The target was a PqqD family protein from Thiotrichaceae.

Target sequence: MVKPTTRSPLKKEDIVLRDIGDETVLYNPQTKAIHVLNKTSSMVWESCDGKHSLEMIEKKIRDKFEVSSAQDVKEDIIESLNKFSELGLINQ

Starting minibinder sequence: MGFFDFFTIENNAKAIRYFEFILKASASGSEDEEELAEAEREFVKLVRENRAEYERERLKRKLR

The predicted pose of the binder on its target:
């Protein structure tokens, strides 16, 4: 059995990225949609290089940003990854 | 608004033209630097206008 542990998300090769200062903009040439990401979502996106597990991404977020006790960072990262997948931005 | 946030701009011809311009210039290996810089400035302005609209809509929902 192949260990399809797709726990390390991988962005699709043809997604175009432009950094416009405080935000990152993604263009999907297949859908023609343009996605504007804040800094935290941008870090999640940048971590979709096939080398970061969910836990590694959480650590990067907690190391870089102030996280309140009310914030469920791991759950929010999962939600972001699901949205990226639904939008056709990462490989399954 | 939220800690992890993004929004989508759909069917925006100017934004699509900017990206298609970048892709085409990359494929041909030839770029007009001044034309590219102008296109980028217009694109950034467009993105910031859409961000402001998105934030206004979020605020309206919060006040309801």
């Amino acid at each position: 059995m192949v260990k399809p542990t797709t726990r390390s998300p991988l962005k699709k090769e043809d997604i175009v990225l432009r950094d416009i200062g405080d935000e990152t903009v993604l263009y999907n040439p297949q859908t023609k949609a343009i996605h504007v990401l804040n800094k935290t979502s941008s870090m999640v996106w940048e971590s979709c290089d096939g080398k970061h597990s969910l836990e590694m991404i959480e650590k990067k977020i907690r190391d870089k940003f102030e996280v309140s006790s009310a914030q469920d960072v791991k759950e929010d990262i999962i939600e972001s990854l699901n949205k990226f997948s639904e939008l056709g931005l990462i490989n399954q | 608004m939220g800690f992890f946030d993004f929004f989508t701009i759909e069917n925006n011809a100017k934004a699509i033209r900017y990206f298609e311009f970048i892709l085409k210039a990359s494929a041909s290996g030839s770029e007009d630097e001044e034309e590219l810089a102008e296109a980028e400035r217009e694109f950034v302005k467009l993105v910031r206008e859409n961000r402001a609209e998105y934030e206004r809509e979020r605020l309206k929902r919060k006040l309801r």

All complexes were modeled, and every binding outcome is a prediction drawn from those models rather than a measurement.

When F3->T + I22->E + R48->I was made in the starting binder, the first template, the mutant was predicted to bind worse. Binder F3, in the N-terminal loop, had rested against target T40, I61, F65, V67 and Q71. Threonine kept only the backbone hydrogen bonds to target N38 and T40. In the binder's helices, E22 formed a salt bridge with target R18, while I48 lost the arginine's hydrogen bond to the target I20 backbone. The vacated, largely nonpolar patch was a plausible cause, although no swap was isolated.

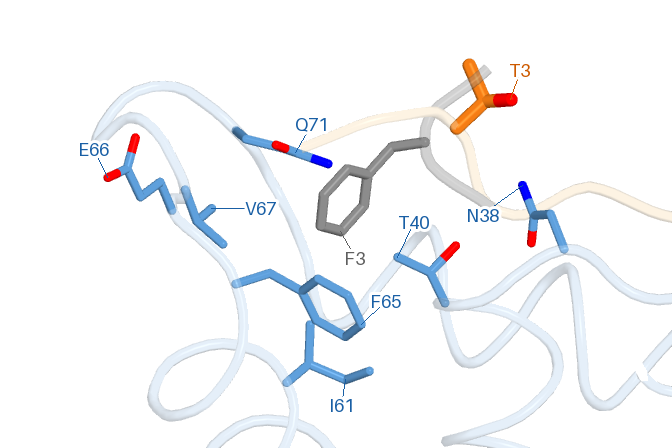
F3->T near target T40, I61, F65, V67 and Q71, with the old side chain in gray, the new one in orange and target residues in blue. The close-ups each come from a single predicted structure, whose polar contacts are dashed; the discussion ignores those that don't recur across predictions.

Grafting E20->D onto the template left its predicted grip about the same, and the swap was not kept. In the binder's first helix, E20 had hydrogen-bonded to target Y27 and formed a salt bridge with target K32. The shorter aspartate only grazed Y27 and lost both bonds, suggesting that they contributed little.

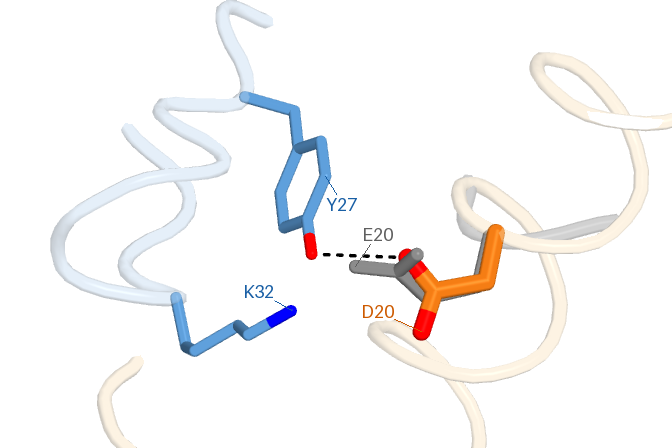
E20->D beside target Y27 and K32.

With F7->Q + I9->A + A15->G, modeled binding dropped sharply. Binder positions 7 and 9 lie in a strand that pairs with target V36 and I34. The backbone hydrogen bonds survived, but the side-chain packing against those residues disappeared, and G15 in the binder's first helix hardly reached target I34. Strand pairing probably could not make up for the lost nonpolar cover, and glycine may also have destabilized the helix.

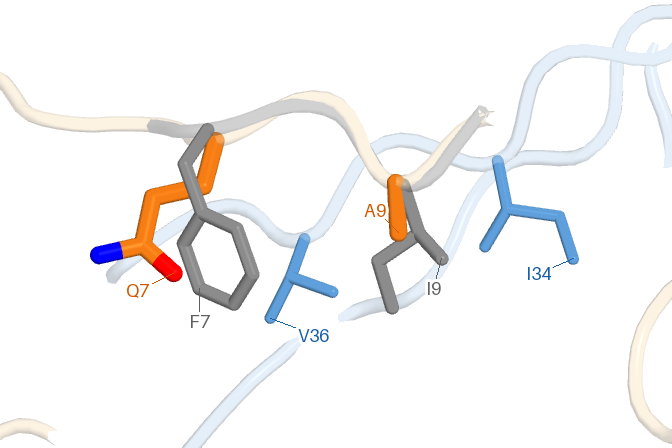
F7->Q and I9->A with target I34 and V36.

When F7->M was made alone, the binder was predicted to bind about equally well, and the template stayed. Methionine retained both the backbone pairing and the side-chain contact with target V36. A flexible nonpolar chain could apparently stand in for the aromatic ring.

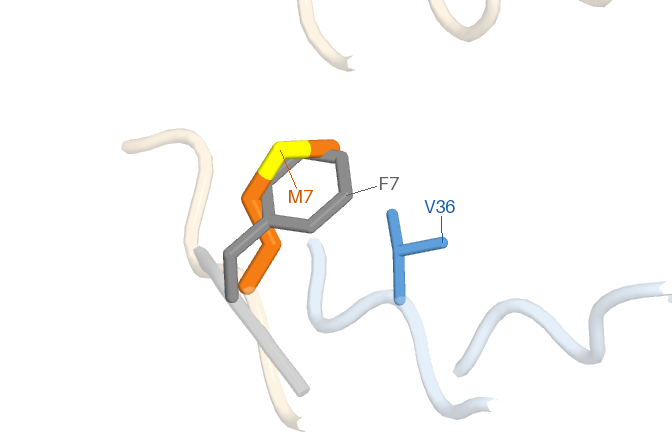
F7->M next to target V36.

Grafting F7->Y + T8->N + F43->V onto the template loosened its predicted grip. Binder Y7 preserved the contacts with target V36, while N8 still hydrogen-bonded to target H35 but no longer lay against it. In the binder's second helix, F43 had reached target V25, whereas the smaller valine made no stable contact. The reduced packing at positions 8 and 43 may have been responsible.

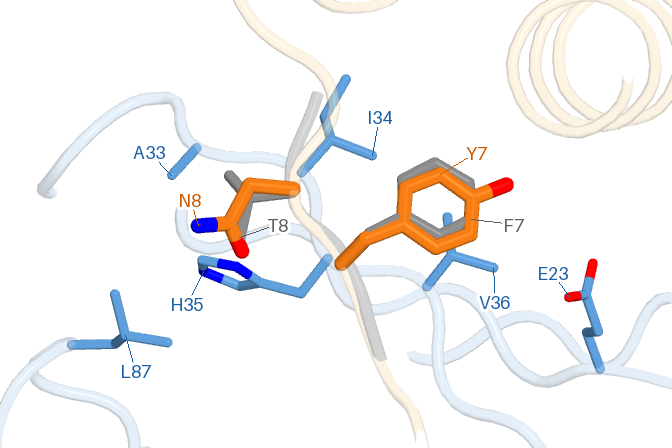
F7->Y and T8->N near target I34, H35 and V36.

With E10->T, modeled binding rose, and this mutant became the template. Neither residue at this binder loop position had a stable contact with the target. The first helix did change partners: binder F19 and I22 gained target I20 and binder L23 gained target R18, while F19 left target V16 and I34, and binder A15 also left I34. The swap may have acted through the loop's shape or charge, but direct contacts did not explain the gain.

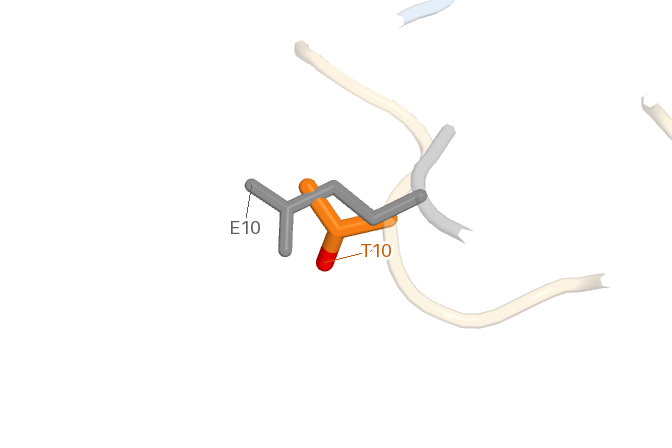
E10->T, with no target residue close enough to be drawn.

When F7->Y + I16->V + V44->A was made, the mutant was predicted to bind far worse. Binder Y7 again kept its contacts with target V36. Shortening binder I16 removed its packing against target K32, and shortening binder V44 removed its contact with target I20. Both helices thus lost nonpolar reach, a likely source of the decline, though a cost from the tyrosine could not be excluded.

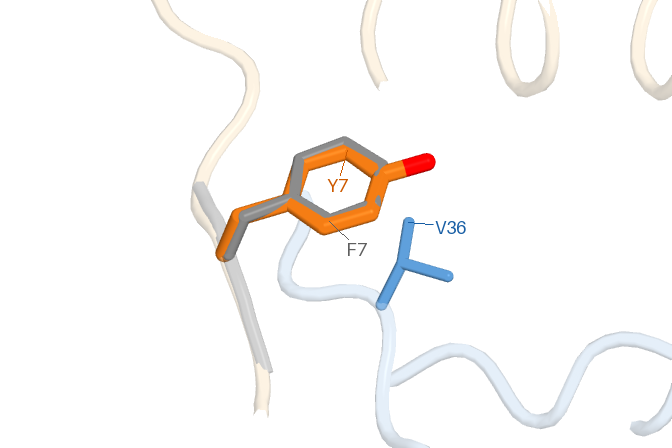
F7->Y beside target V36.

Grafting F3->Y + F7->Y + E40->D onto the template greatly loosened its predicted grip. Binder Y3 kept its backbone hydrogen bonds but lost the ring's packing in the patch around target I61 and F65, perhaps because a hydroxyl was hard to bury there. Binder Y7 still met target V36. In the second helix, binder D40 traded contact with target I20 for a salt bridge to target R18, and binder F19 and I22 also left I20.

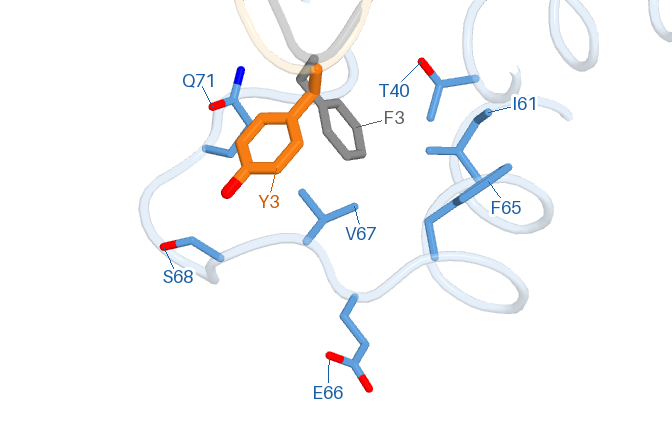
F3->Y near target T40, I61, F65, V67 and Q71.

With F4->M + F7->H + I9->V, modeled binding fell. Binder F4, in the N-terminal loop, had filled a pocket formed by target T40, V44, I61, V73, D76 and I77. Methionine retained most of it, losing V73 and adding target S41. Binder H7 and V9 kept their predecessors' contacts, though the first helix again left target I20. A looser fit in the pocket was one possible explanation among several.

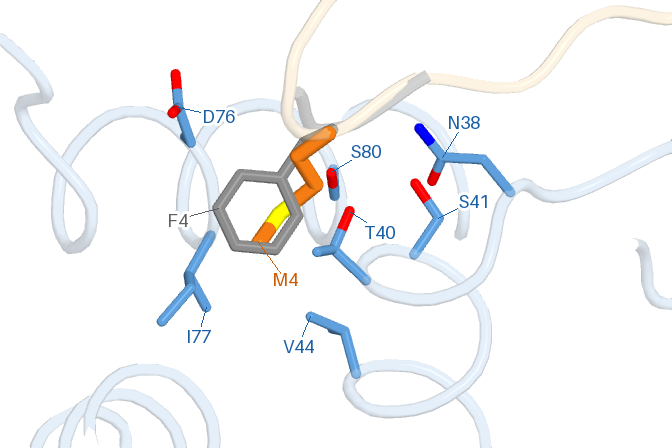
F4->M among target T40, S41, V44, D76 and I77.

When R17->M + F19->L + S28->T was made, the mutant was predicted to bind better, and it became the template. All these swaps lay in the binder's first helix, where only position 19 had stable target contacts. Phenylalanine had met target R18, I20, V25 and Y27, whereas leucine sat against target Y27 and I34. The smaller nonpolar side chain may have let the helix seat better, but indirect effects of the other swaps could not be separated from this.

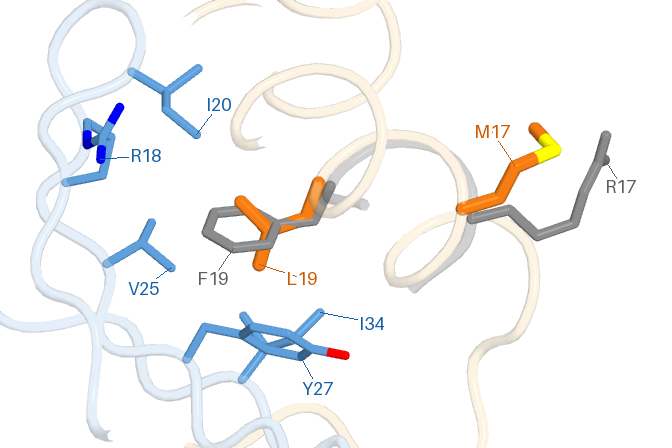
F19->L and R17->M, with target R18, I20, V25, Y27 and I34.

Grafting F7->T + L19->Y + L23->Y onto the template greatly weakened its predicted grip. Binder T7, like the earlier glutamine, paired with the target V36 backbone without covering its side chain. Binder Y19 hydrogen-bonded to the target V16 backbone and met target V16, R18 and Y27, but gave up target I34. Binder Y23 kept V16 while losing R18 and Y27. The bulky tyrosines may have disturbed the seating of the first helix.

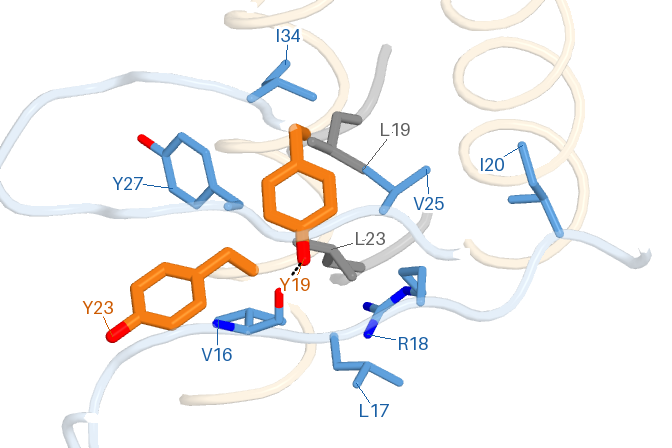
L19->Y and L23->Y near target V16, R18, Y27 and I34.

With G2->F + E20->D + V44->Y, modeled binding dropped steeply. Binder G2 had made a backbone hydrogen bond to target N38, which phenylalanine lost. Binder Y44 kept target I20 but lost target E23, and binder I22 and E40 came away from I20. Binder D20 made no stable contact, but that swap had been neutral in an earlier template. Excess bulk at position 2 or 44 was therefore the likelier cause.

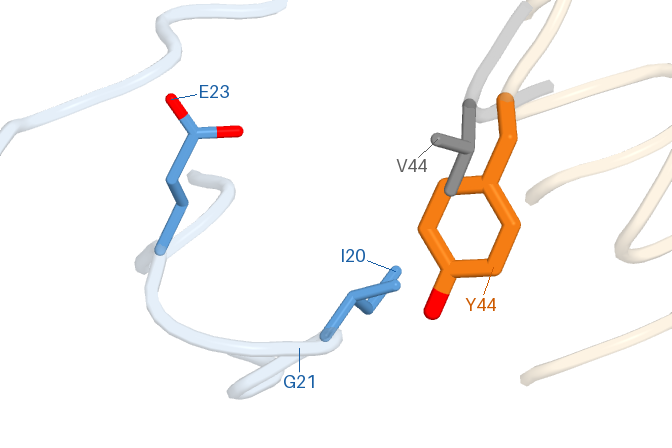
V44->Y beside target I20, G21 and E23.

When F3->V + L19->E + V47->L was made, the mutant was predicted to bind far worse. The model could not place it reliably on the target, so its new contacts were unknown. The swaps removed the binder ring that met target I61 and F65, put a charge where leucine had covered target Y27 and I34, and enlarged a side chain facing target E23 and V36. Any of these could have contributed.

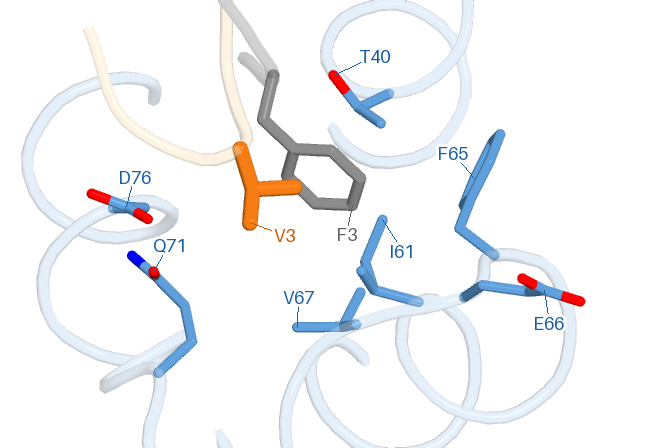
F3->V with target T40, I61, F65 and Q71.

Grafting T8->L + A15->Y + F43->Q onto the template loosened its predicted grip considerably. Binder L8, lacking a hydroxyl, lost the hydrogen bond to target H35 and touched target A33 instead. Binder F43 had covered target I20, V25 and I34, whereas glutamine only brushed target R18. Binder Y15 reached V25 and I34, but apparently did not compensate for the lost ring and hydrogen bond.

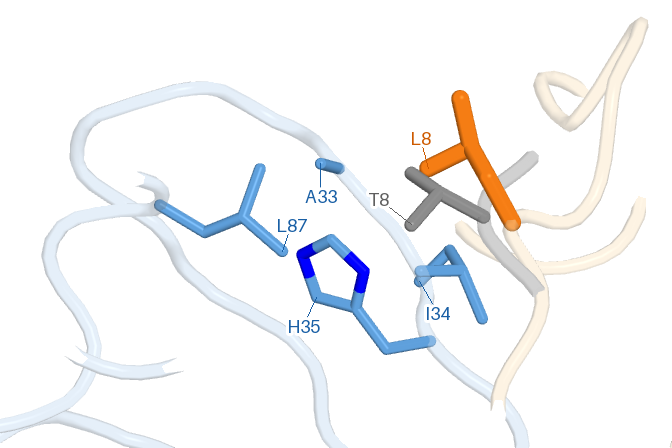
T8->L near target A33, I34 and H35.

With F3->A + L19->N + R51->E, modeled binding fell heavily. Binder A3 retained only backbone hydrogen bonds, and the polar N19 kept target Y27 but lost target I34. In the second helix, binder R51 had formed a salt bridge with target E23, and glutamate put a like charge there instead. Lost nonpolar packing and charge repulsion probably added together.

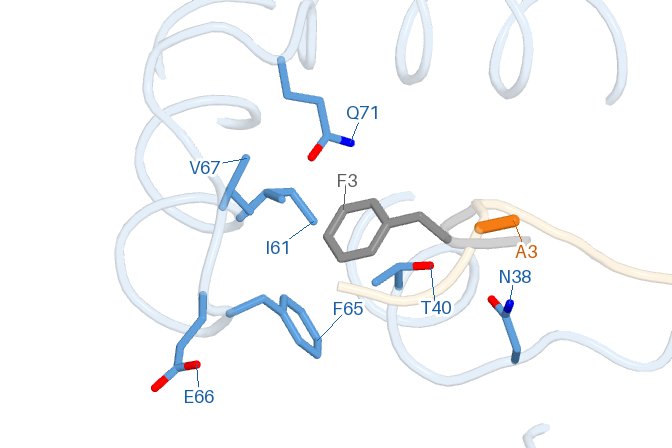
F3->A near target N38, T40, I61, F65 and Q71.

When T8->L + I22->M + R48->N was made, the mutant was predicted to bind far worse. Binder L8 lay against target A33 and H35 but again could not hydrogen-bond to the histidine. Binder M22 moved from target I20 to R18, and N48 lost only a marginal contact with target E23. Both mutants carrying L8 had fared much worse, consistent with a need for the hydrogen bond, though neither isolated it.

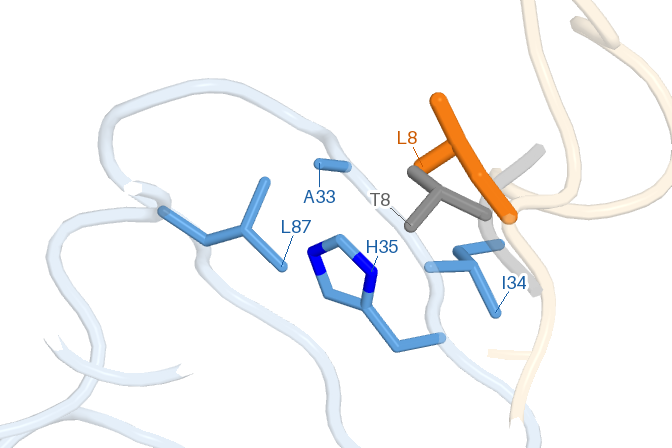
T8->L beside target A33, H35 and L87.

Grafting F4->Y + L23->F + R48->F onto the template sharply loosened its predicted grip. Binder Y4 gained a backbone hydrogen bond to target S41 but lost target V73 and I77, suggesting that the pocket accommodated a hydroxyl poorly. Binder F23 kept the leucine's partners, target V16, R18 and Y27, while F48 made no stable contact. The pocket offered the clearest explanation, although the other swaps may have contributed.

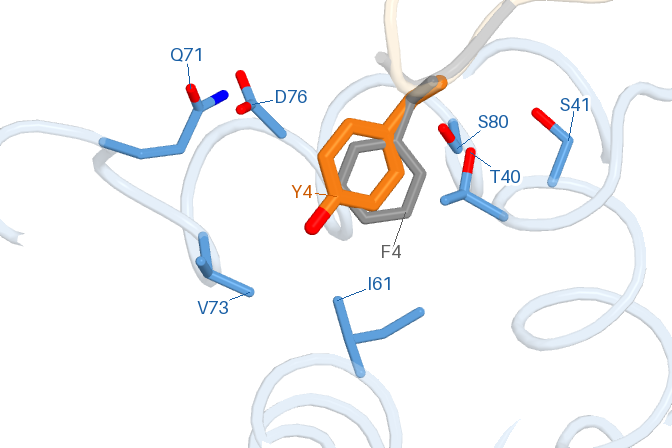
F4->Y among target T40, S41, I61, V73 and D76.

With M1->P + F6->M + V44->L, modeled binding rose, and the mutant became the template. In the binder's strand, M6 kept the phenylalanine's contacts with target L37, F84 and L87 and exchanged target K83 for H35. Binder L44 met target I20 and E23, as valine had, and position 1 had no stable contact before or after. Methionine's flexibility or leucine's stronger helix preference may have helped, but the contacts did not single out a cause.

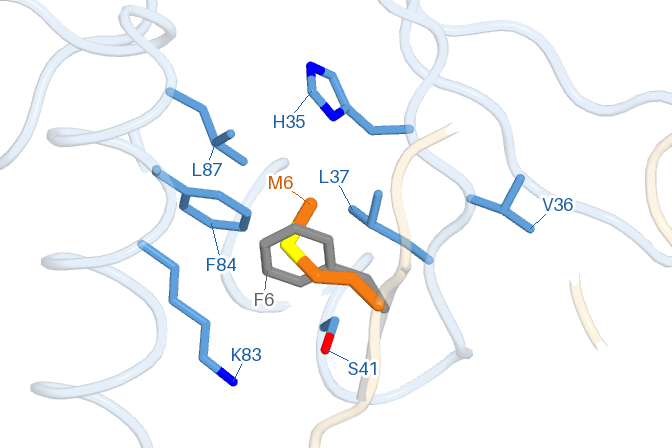
F6->M near target H35, L37, K83, F84 and L87.

This mutant was the best design overall, carrying M1->P + F6->M + E10->T + R17->M + F19->L + S28->T + V44->L. It was predicted to bind far better than the starting binder, and its modeled interface was of high confidence.

Final sequence: PGFFDMFTITNNAKAIMYLEFILKASATGSEDEEELAEAEREFLKLVRENRAEYERERLKRKLR

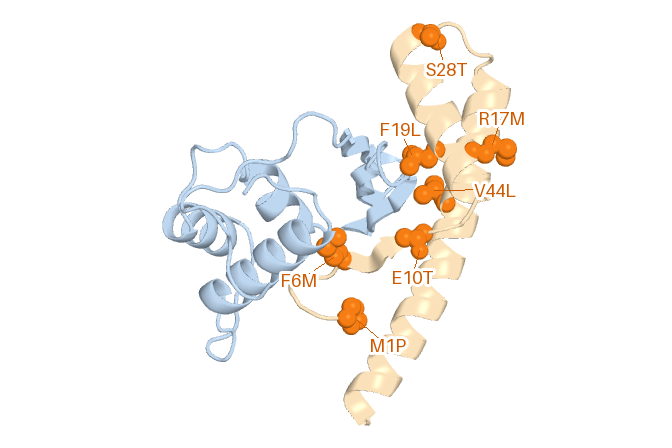
The whole final complex, with the target in pale blue, the binder in pale orange and side chains that differ from the start as orange spheres.

Taken together, the predictions favored a binder with a nonpolar loop, a paired strand and two helices covering the target's sheet, although most preferences were inferred from combined swaps. In the loop, they favored phenylalanine at binder positions 3 and 4, against the target surface formed by T40, V44, I61, F65 and I77. Along the strand, which paired with target I34 to N38, they favored methionine at 6 near target L37, F84 and L87, phenylalanine or methionine at 7 over target V36, threonine at 8 for target H35, and isoleucine at 9 against target I34.

In the helices, the predictions favored aliphatic side chains at binder positions 16, 19, 22, 23, 44 and 47, with leucine at 19 and 44, and phenylalanine at 43 over target I20, V25 and I34. Binder R51 complemented target E23, whereas the polar bonds of binder E20 appeared dispensable. Threonine at 10 was favored despite making no stable contact. The changes to avoid, on these predictions, were smaller side chains or tyrosine at 3 and 4, polar residues at 7, 19 and 43, loss of the hydrogen bond at 8, alanine or tyrosine at 44, and a negative charge facing target E23.